Tsi6 is a small immunity protein from Pseudomonas aeruginosa that protects the bacterium from its own toxin, Tse6. The site in question is a mostly helical surface, where hydrophobic side chains lie among charged and polar ones.

The target sequence: MTPIEYIDRALALVVDRLARYPGYEVLLSAEKQLQYIRSVLLDRSLDRSALHRLTLGSIAVKEFDETDPELSRALKDAYYVGIRTGRGLKVDLP

The starting binder, a nanobody of 119 residues: QGQLVESGGGLVQPGGSLRLSCADAGSTFSTSTMAWYRQAPGKERELVARILSVGLASYADFVKGRFTISRDNAKSTLYLQMNSLKPEDTAMYYCARLAYVNLDREIYWGQGTRVTVSA

A model of the two together, with the target as the first chain:
């Protein structure tokens, strides 16, 4: 999967969960972060400095590892895309 | 950024249909989340529907099953198909583009198009 496909996968899951739990602040935060990463992937002129403030990885581990493993995995993969993109590194996912 | 221009509003009888359109002159339509909001007289503006750039849509509870949001990225145009209209759907309808920059969400509003549903 491409970097943007990982982001879009995570977005689809977050939006689905928000339909069932509207106003859940952790999911709202995750969506904002995923949308920001997506913007940076598609427009290289955007300010990338906020990529170092992503919390998707901790959200995945603390909130979803046991309760929503599918969402947790998607958030971890998207987090990896975000931090590697912020460092200007090649994004390699297994 | 570019201006959002809504069209397609009008007067319609209960049970009728309308199709709203929103043209986005900006360069970021295809990568943005788009939405329709409405504002009835004396009420606050409320979300009707939104659609992600990949086509994933969601709806407010009050409109599920009657309205369909869609987008045509090639034409930079957002649509709202409204069926089975009710008098309580009477409102000014606004197109919105949701931009996510630097972890902030910015909302860009159109001027609105009026929908009136009355016998």
């Amino acid at each position: 999967m491409t970097p943007i496909e990982y982001i879009d996968r995570a977005l689809a899951l977050v939006v689905d969960r928000l339909a069932r739990y509207p106003g859940y602040e952790v999911l709202l935060s995750a969506e904002k972060q995923l949308q920001y990463i997506r913007s940076v992937l598609l427009d290289r002129s955007l300010d990338r400095s906020a990529l170092h403030r992503l919390t998707l990885g901790s959200i995945a581990v603390k909130e979803f590892d046991e309760t929503d493993p599918e969402l947790s995995r998607a958030l971890k993969d998207a987090y990896y895309v975000g931090i590697r993109t912020g460092r200007g590194l090649k994004v390699d996912l297994p | 950024q570019g201006q959002l221009v809504e069209s397609g509003g009008g007067l319609v009888q209960p049970g009728g249909s309308l199709r709203l359109s929103c043209a986005d002159a900006g360069s970021t339509f295809s990568t943005s989340t788009m939405a329709w909001y409405r504002q009835a007289p004396g009420k606050e503006r409320e979300l009707v529907a939104r659609i992600l750039s990949v086509g994933l849509a969601s709806y407010a509870d009050f409109v599920k099953g009657r309205f369909t949001i869609s987008r045509d990225n090639a034409k930079s145009t957002l649509y709202l198909q409204m069926n089975s209209l009710k008098p309580e759907d009477t409102a000014m309808y606004y197109c919105a583009r949701l931009a996510y920059v630097n972890l902030d969400r910015e909302i860009y509003w159109g001027q609105g198009t009026r929908v009136t549903v009355s016998a």

All structures and outcomes here come from computer prediction, and none has been measured. Residues are numbered sequentially along each chain, with no antibody numbering scheme. Each design is made from the best one so far, called the template, and compared with it. The first template is the starting nanobody, which cannot be placed on Tsi6 with any confidence.

The design bearing Leu103Val, in the binder's CDR3 loop, is predicted to underperform the template. Valine keeps the position hydrophobic but shortens its reach. Neither version settles into a reliable pose, so there are no contacts to explain the drop.

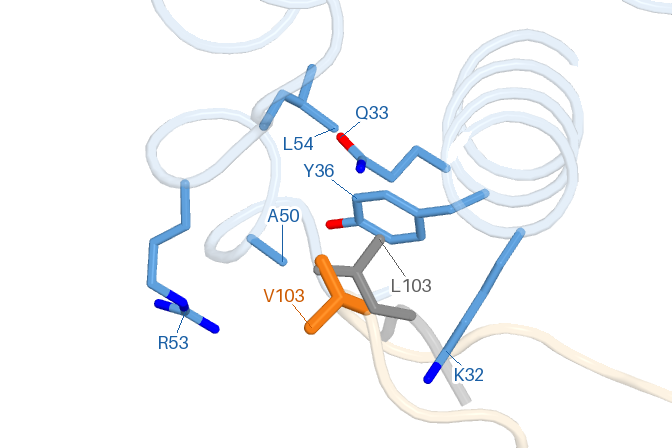
Leu103Val, with the old side chain in gray, the new one in orange and target residues, including Gln33, Tyr36 and Arg53, in blue. Only one of the repeated predictions is pictured each time, with dashes for its possible hydrogen bonds; some don't hold up in repeat predictions, and the text doesn't count them.

Pairing Leu56Ile in CDR2 with Leu103Phe brings a predicted loss in complex formation. One mutation moves a branch point and the other adds an aromatic ring. The binder's placement stays uncertain, and the loss cannot be assigned to either.

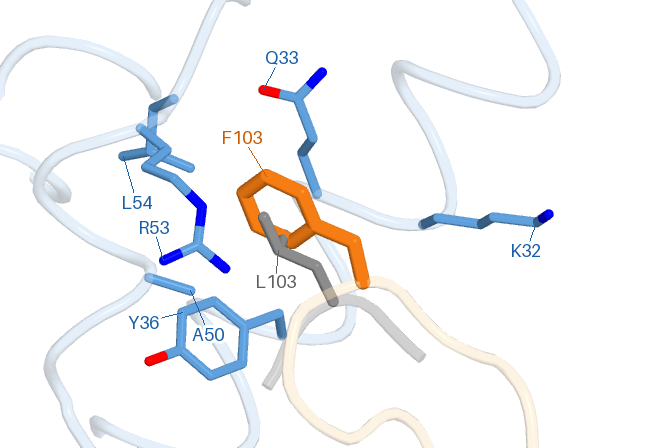
Leu103Phe, shown with target residues including Tyr36, Ala50 and Leu54.

Leu103Pro weakens the computed affinity for the target. Proline restricts the backbone and removes an amide hydrogen, but without a trustworthy complex we cannot tell whether either matters here.

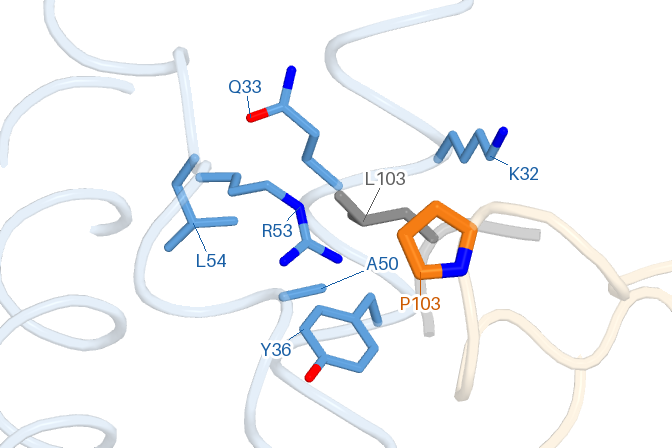
Leu103Pro beside the target's Gln33, Tyr36 and Arg53.

Two CDR2 mutations, Ser53Lys and Leu56Tyr, together impair predicted binding. They add a positive charge and a good deal of bulk to a short loop, and no convincing binding mode emerges.

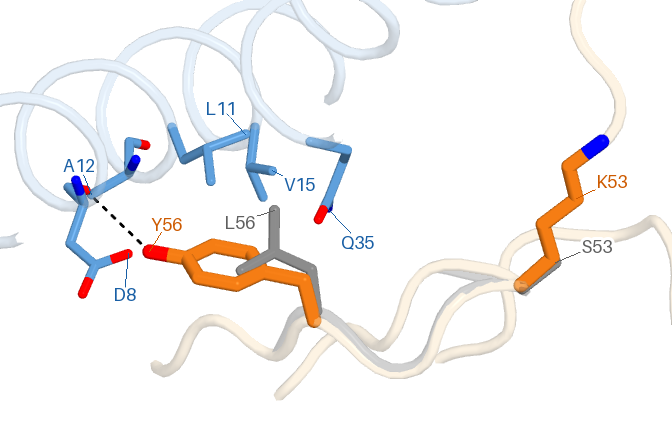
Ser53Lys and Leu56Tyr near the target's Asp8, Leu11, Val15 and Gln35, with the old binder laid onto the new pose.

Against the target, the Ser53Tyr variant is expected to do worse than the template. Tyrosine keeps a hydroxyl but carries it on a large ring, far from the backbone. How this nanobody would meet Tsi6 remains unresolved.

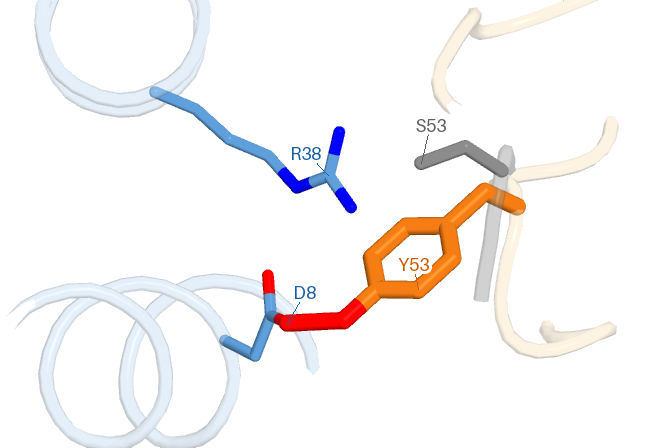
Ser53Tyr with Asp8 and Arg38 of the target.

The binder carrying Leu103Tyr falls short of the template in predicted binding. This mutation offers both an aromatic face and a hydrogen-bonding tip, yet the model gives neither a dependable partner.

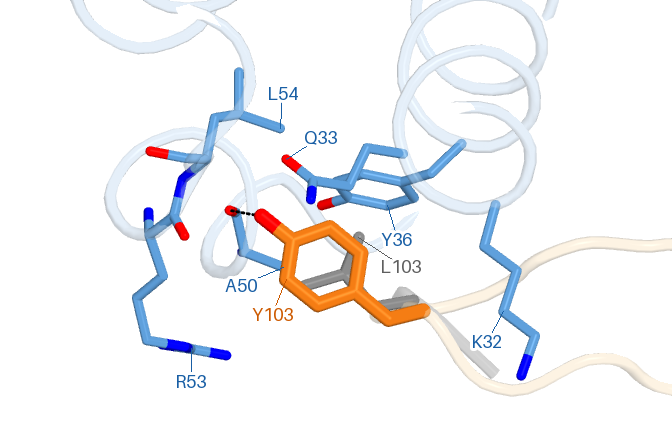
Leu103Tyr alongside the target's Lys32, Tyr36 and Arg53.

For Asn102Gly, one step back along CDR3, the computed consequence is a loss of binding. Glycine removes a polar side chain and generally makes a loop more flexible. That could be a cost, though the pose is too doubtful to show it.

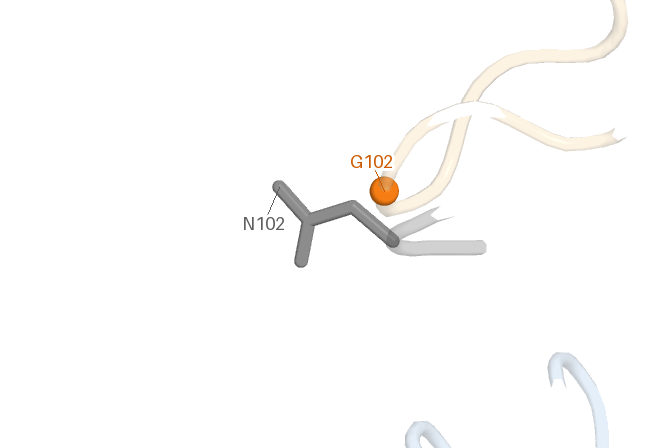
Asn102Gly, with the old binder overlaid on the new pose and no target residue near enough to draw.

Val101Pro combined with Leu103Pro lowers the predicted affinity. Two prolines so close together sharply limit the shapes CDR3 can take, and this design also lacks a credible position on the target.

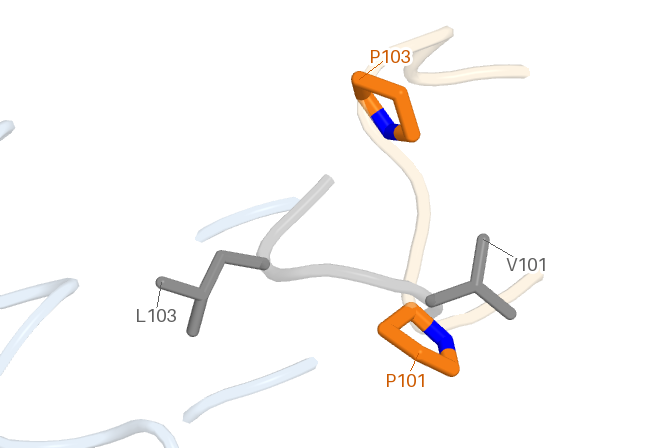
Val101Pro and Leu103Pro, with the old binder superimposed on the new pose and no target residue within drawing range.

Leu103Ile, which only rearranges the side chain's carbons, impairs modelled binding. Once more there are no reliable contacts to interpret, and the starting sequence remains the template.

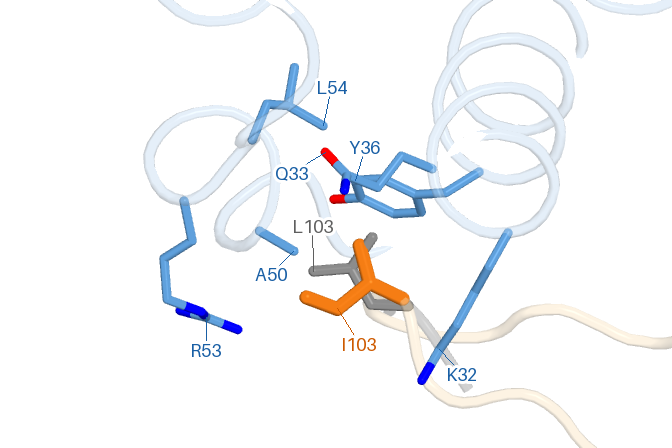
Leu103Ile with target residues including Gln33, Tyr36 and Leu54.

The Thr31Ile variant, altered in CDR1, is predicted to bind better than the template. The nanobody now takes a well-defined pose, with Ile31 resting against the target's Leu42. Threonine and isoleucine both branch close to the backbone, but isoleucine has an ethyl group in place of the hydroxyl, making it a more natural neighbor for leucine. That hydrophobic contact plausibly helps the binder settle. This design becomes the template.

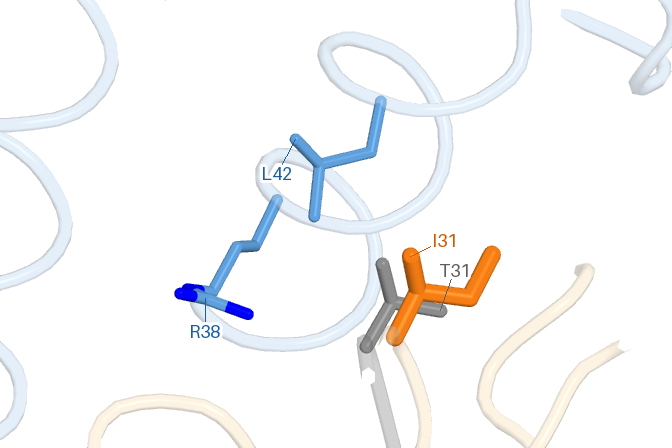
Thr31Ile next to the target's Arg38 and Leu42.

The design bearing Val54Asn in CDR2 and Leu103Phe in CDR3 outperforms the template in predicted binding. Val54 only grazes the target's Asp8 and Arg38, charged residues with little to offer a small hydrocarbon, whereas Asn54 forms a hydrogen bond to Asp8. Leu103 already lies against the target's Gln33, Tyr36, Ala50 and Arg53, and the larger Phe103 keeps those partners while also reaching Leu54. Elsewhere, the binder's Val101 loses its packing against target Leu46.

Both mutations make chemical sense, but they arrive together and neither can claim the gain alone. Leu103Phe was also part of a losing pair earlier, so its value may depend on the surrounding sequence. Both are carried forward.

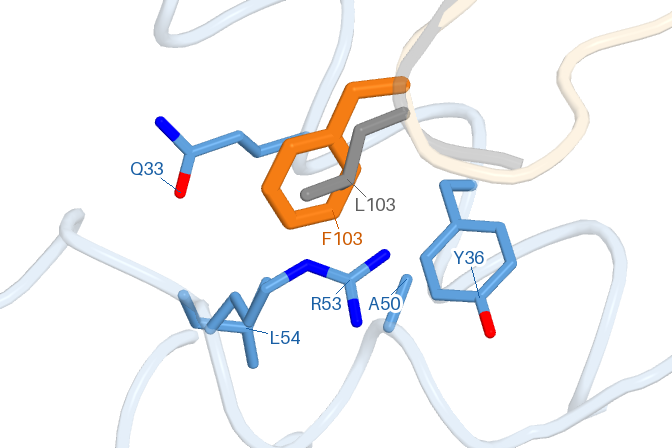
Leu103Phe among the target's Gln33, Tyr36, Ala50, Arg53 and Leu54.

Thr33Tyr in CDR1, together with Phe103Val, causes a large predicted loss in complex formation. In the template, Thr33 hydrogen-bonds to the target's Gln35 and Phe103 covers the patch around Tyr36. With both replaced, the binder no longer has a reliable pose. Tyrosine may be too large for the first spot, valine too small for the second, or both.

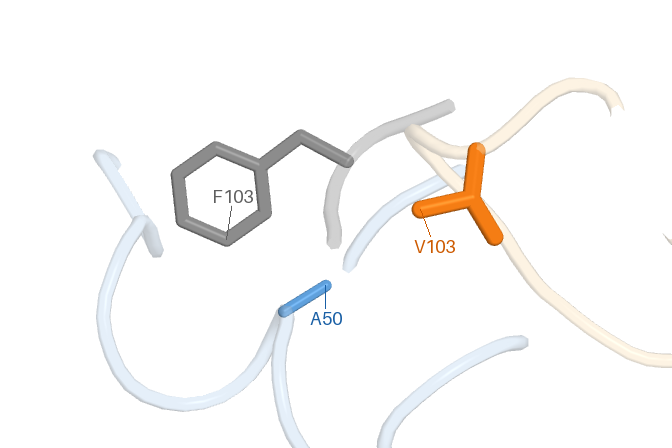
Phe103Val near the target's Ala50, with the old binder laid onto the new pose.

Arg105Pro, in CDR3, greatly improves the predicted affinity. Neither the arginine nor the proline makes a lasting contact with Tsi6, and the new interactions appear at neighboring positions. The binder's Asn102 gains a hydrogen bond to target Arg53, and its Asp104 gains a salt bridge with target Lys32.

One reasonable inference is that proline holds the loop in a shape that presents these side chains to the target. Removing a positive charge may also free Asp104 to pair with the lysine. Either way, a residue can evidently influence an interface without touching the partner. This design is the new template.

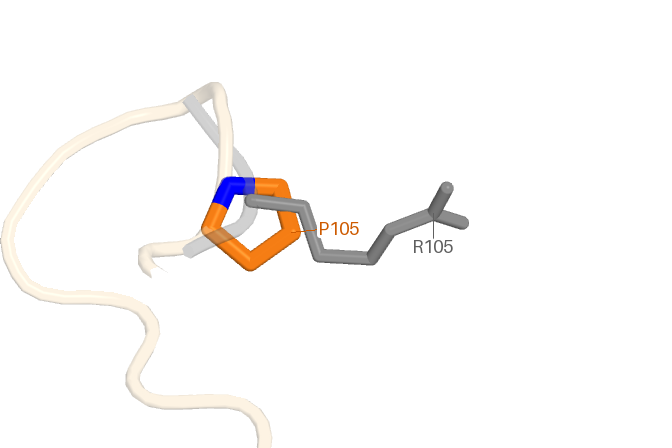
Arg105Pro, with no target residue close enough to be drawn.

Thr33Asn exchanges one small polar residue for another and impairs predicted binding. Asn33 still hydrogen-bonds to the target's Gln35, but the surroundings shift. On the binder, Leu52 loses its packing with Gln35, Leu56 leaves target Leu11, and Asn102 gives up its bond to target Arg53, while Asn54 gains packing against target Asp8. Asparagine's longer reach may satisfy the same hydrogen bond only by disturbing the fit nearby. Thr33 stays.

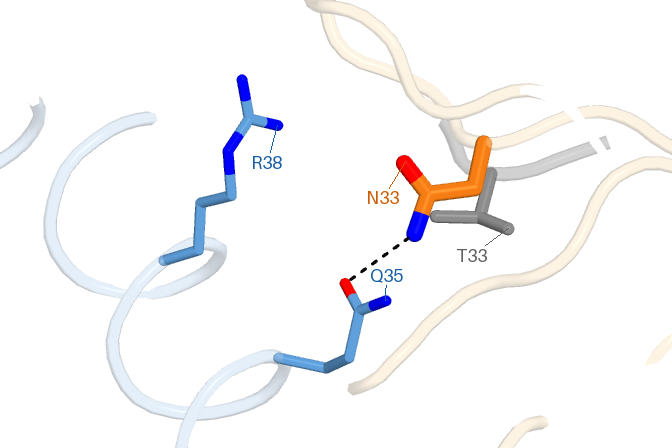
Thr33Asn with the target's Gln35 and Arg38.

Against the target, the Leu56Ile variant is computed to perform about on par with the template. Leu56 sits against the target's Leu11, while Ile56 touches Ala12 and Val15 on the same helix, and the binder's Leu52 picks up Leu11. It looks like an even trade of hydrophobic contacts, and the template keeps its leucine.

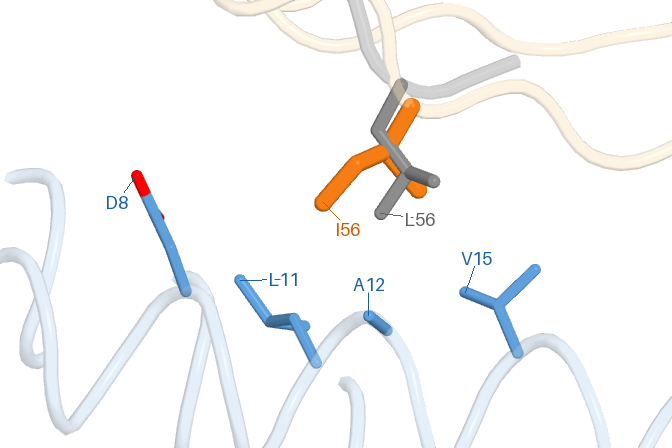
Leu56Ile beside the target's Asp8, Leu11, Ala12 and Val15.

The binder with Leu52His and Asn54His, both in CDR2, is predicted to underperform the template by a wide margin. Leu52 normally leans on the target's Gln35 and Arg38, while Asn54 bonds to Asp8 and also lies against Arg38. The histidines make only glancing contact with these residues. Across the interface, the binder's Tyr100 gains packing with target Tyr36, and Asn102 loses its bond to target Arg53. The rigid, polar rings probably fit this area poorly, although their separate costs are unknown.

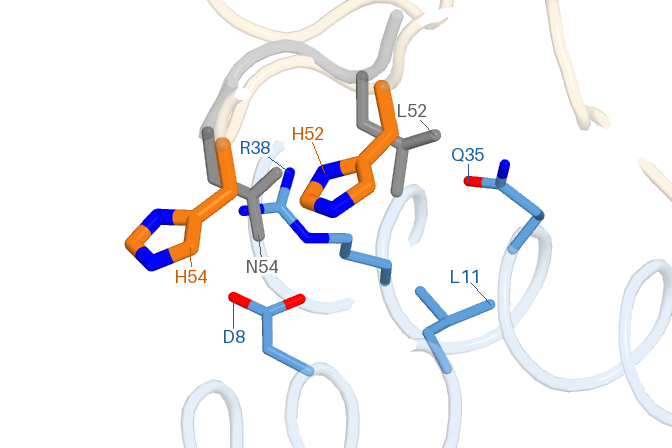
Leu52His and Asn54His with the target's Asp8, Leu11, Gln35 and Arg38.

Combining Leu56Ile with Asn102Gly makes essentially no difference to predicted complex formation. Ile56 contacts the target's Leu11, Ala12 and Val15, and the binder's Leu52 also reaches Leu11. Gly102 gives up the hydrogen bond to target Arg53 and merely brushes Tyr36. Since Leu56Ile alone is about neutral too, that bond appears dispensable in this template. Neither mutation is kept.

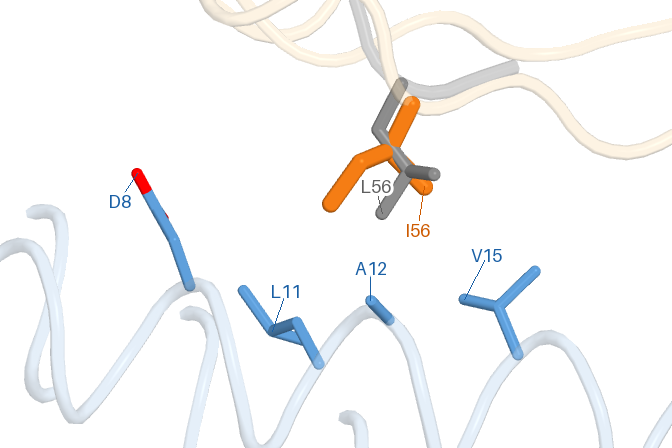
Leu56Ile from the double mutant, with the target's Asp8, Leu11, Ala12 and Val15.

Ser53Gln leaves the expected affinity about where it is. Ser53 hydrogen-bonds to the target's Arg38. The longer glutamine lies along that arginine instead and bonds to Ser39 and the backbone of Gln35. The binder's Ile31 also gains packing with target Ser39 and Leu46, as does Asn54 with Asp8.

CDR3 gives some ground, however: Asn102 loses its bond to target Arg53, and Phe103 slips off Arg53 and Leu54. Gains in one part of the interface seem to cancel losses in another, and Ser53 remains.

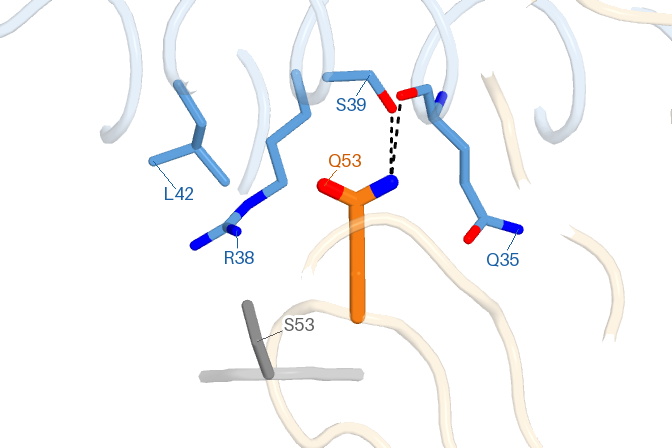
Ser53Gln among the target's Gln35, Arg38, Ser39 and Leu42.

The variant with Val101Ile and Phe103Gln is predicted to bind worse than the template. Ile101 packs against target Leu46, which Val101 only skims. Gln103 keeps contact with the target's Gln33 and hydrogen-bonds to the backbone of Ala50 and Arg53, but the ring's broad packing, including that with Tyr36 and Leu54, is gone.

Elsewhere, the binder's Ile31, Leu52 and Asn54 gain packing with target Asp43, Leu11 and Asp8, respectively, while Leu56 loses Leu11 and Asn102 loses its bond to Arg53. Polar groups must shed water to pair up, so the new hydrogen bonds may not repay the lost aromatic surface. With two mutations at once, that remains an inference, and the template is unchanged.

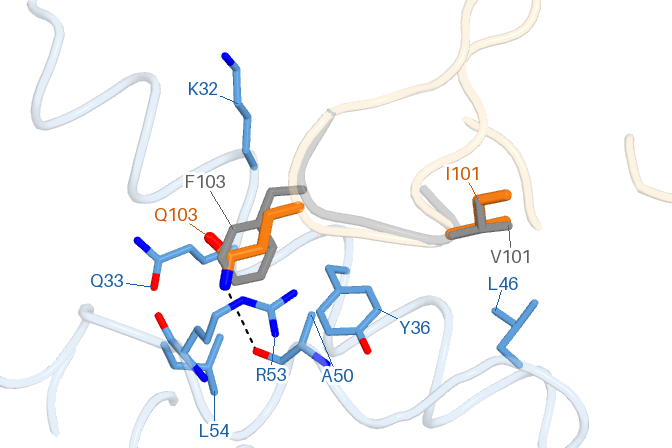
Val101Ile and Phe103Gln with target residues including Gln33, Tyr36, Leu46, Ala50 and Arg53.

The best design overall carries Thr31Ile, Val54Asn, Leu103Phe and Arg105Pro. It has a confidently modelled interface and is predicted to bind far better than the starting nanobody.

Its sequence: QGQLVESGGGLVQPGGSLRLSCADAGSTFSISTMAWYRQAPGKERELVARILSNGLASYADFVKGRFTISRDNAKSTLYLQMNSLKPEDTAMYYCARLAYVNFDPEIYWGQGTRVTVSA

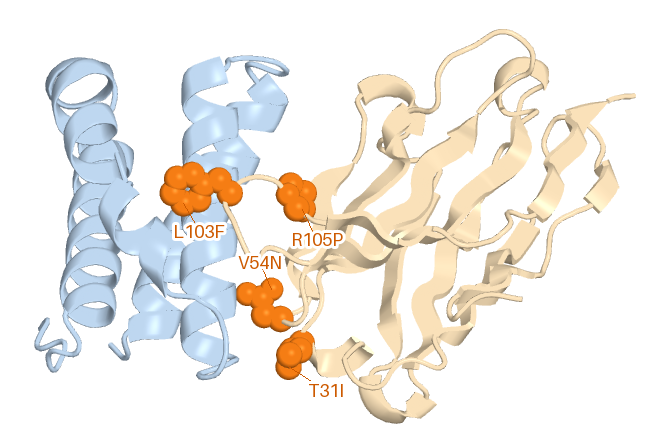
The whole final complex, with Tsi6 in pale blue, the nanobody in pale orange and the side chains that differ from the start as orange spheres.

Taken together, the predictions favor a binder that engages the Tsi6 helix running from Glu31 to Ser39 and holds on to the patches on either side. At the center, the binder's Thr33 hydrogen-bonds to target Gln35, Arg50 forms a salt bridge with Glu31, and Tyr100 packs against Gln35 while its backbone bonds to Ser39. In CDR2, the favored pattern is leucine at 52 against target Gln35 and Arg38, a hydrogen-bonding serine or glutamine at 53, asparagine at 54 for target Asp8, and leucine or isoleucine at 56 for the hydrophobic stretch around target Leu11.

In CDR3, the predictions favor phenylalanine at 103 across the patch around target Tyr36 and Leu54, an aspartate at 104 facing target Lys32, and proline at 105, which seems to act through its neighbors. Position 102 looks forgiving once the rest is in place. Isoleucine at 31 helps a defined pose emerge, although its contact with target Leu42 is not among the main ones in the final model.

The changes the predictions disfavor are asparagine at 33, paired histidines at 52 and 54, and the combinations that trade Phe103 for a small or polar residue, above all valine there with tyrosine at 33. They also caution against judging a mutation by its new contacts alone, since on this target a contact gained in one loop often comes with one lost in another.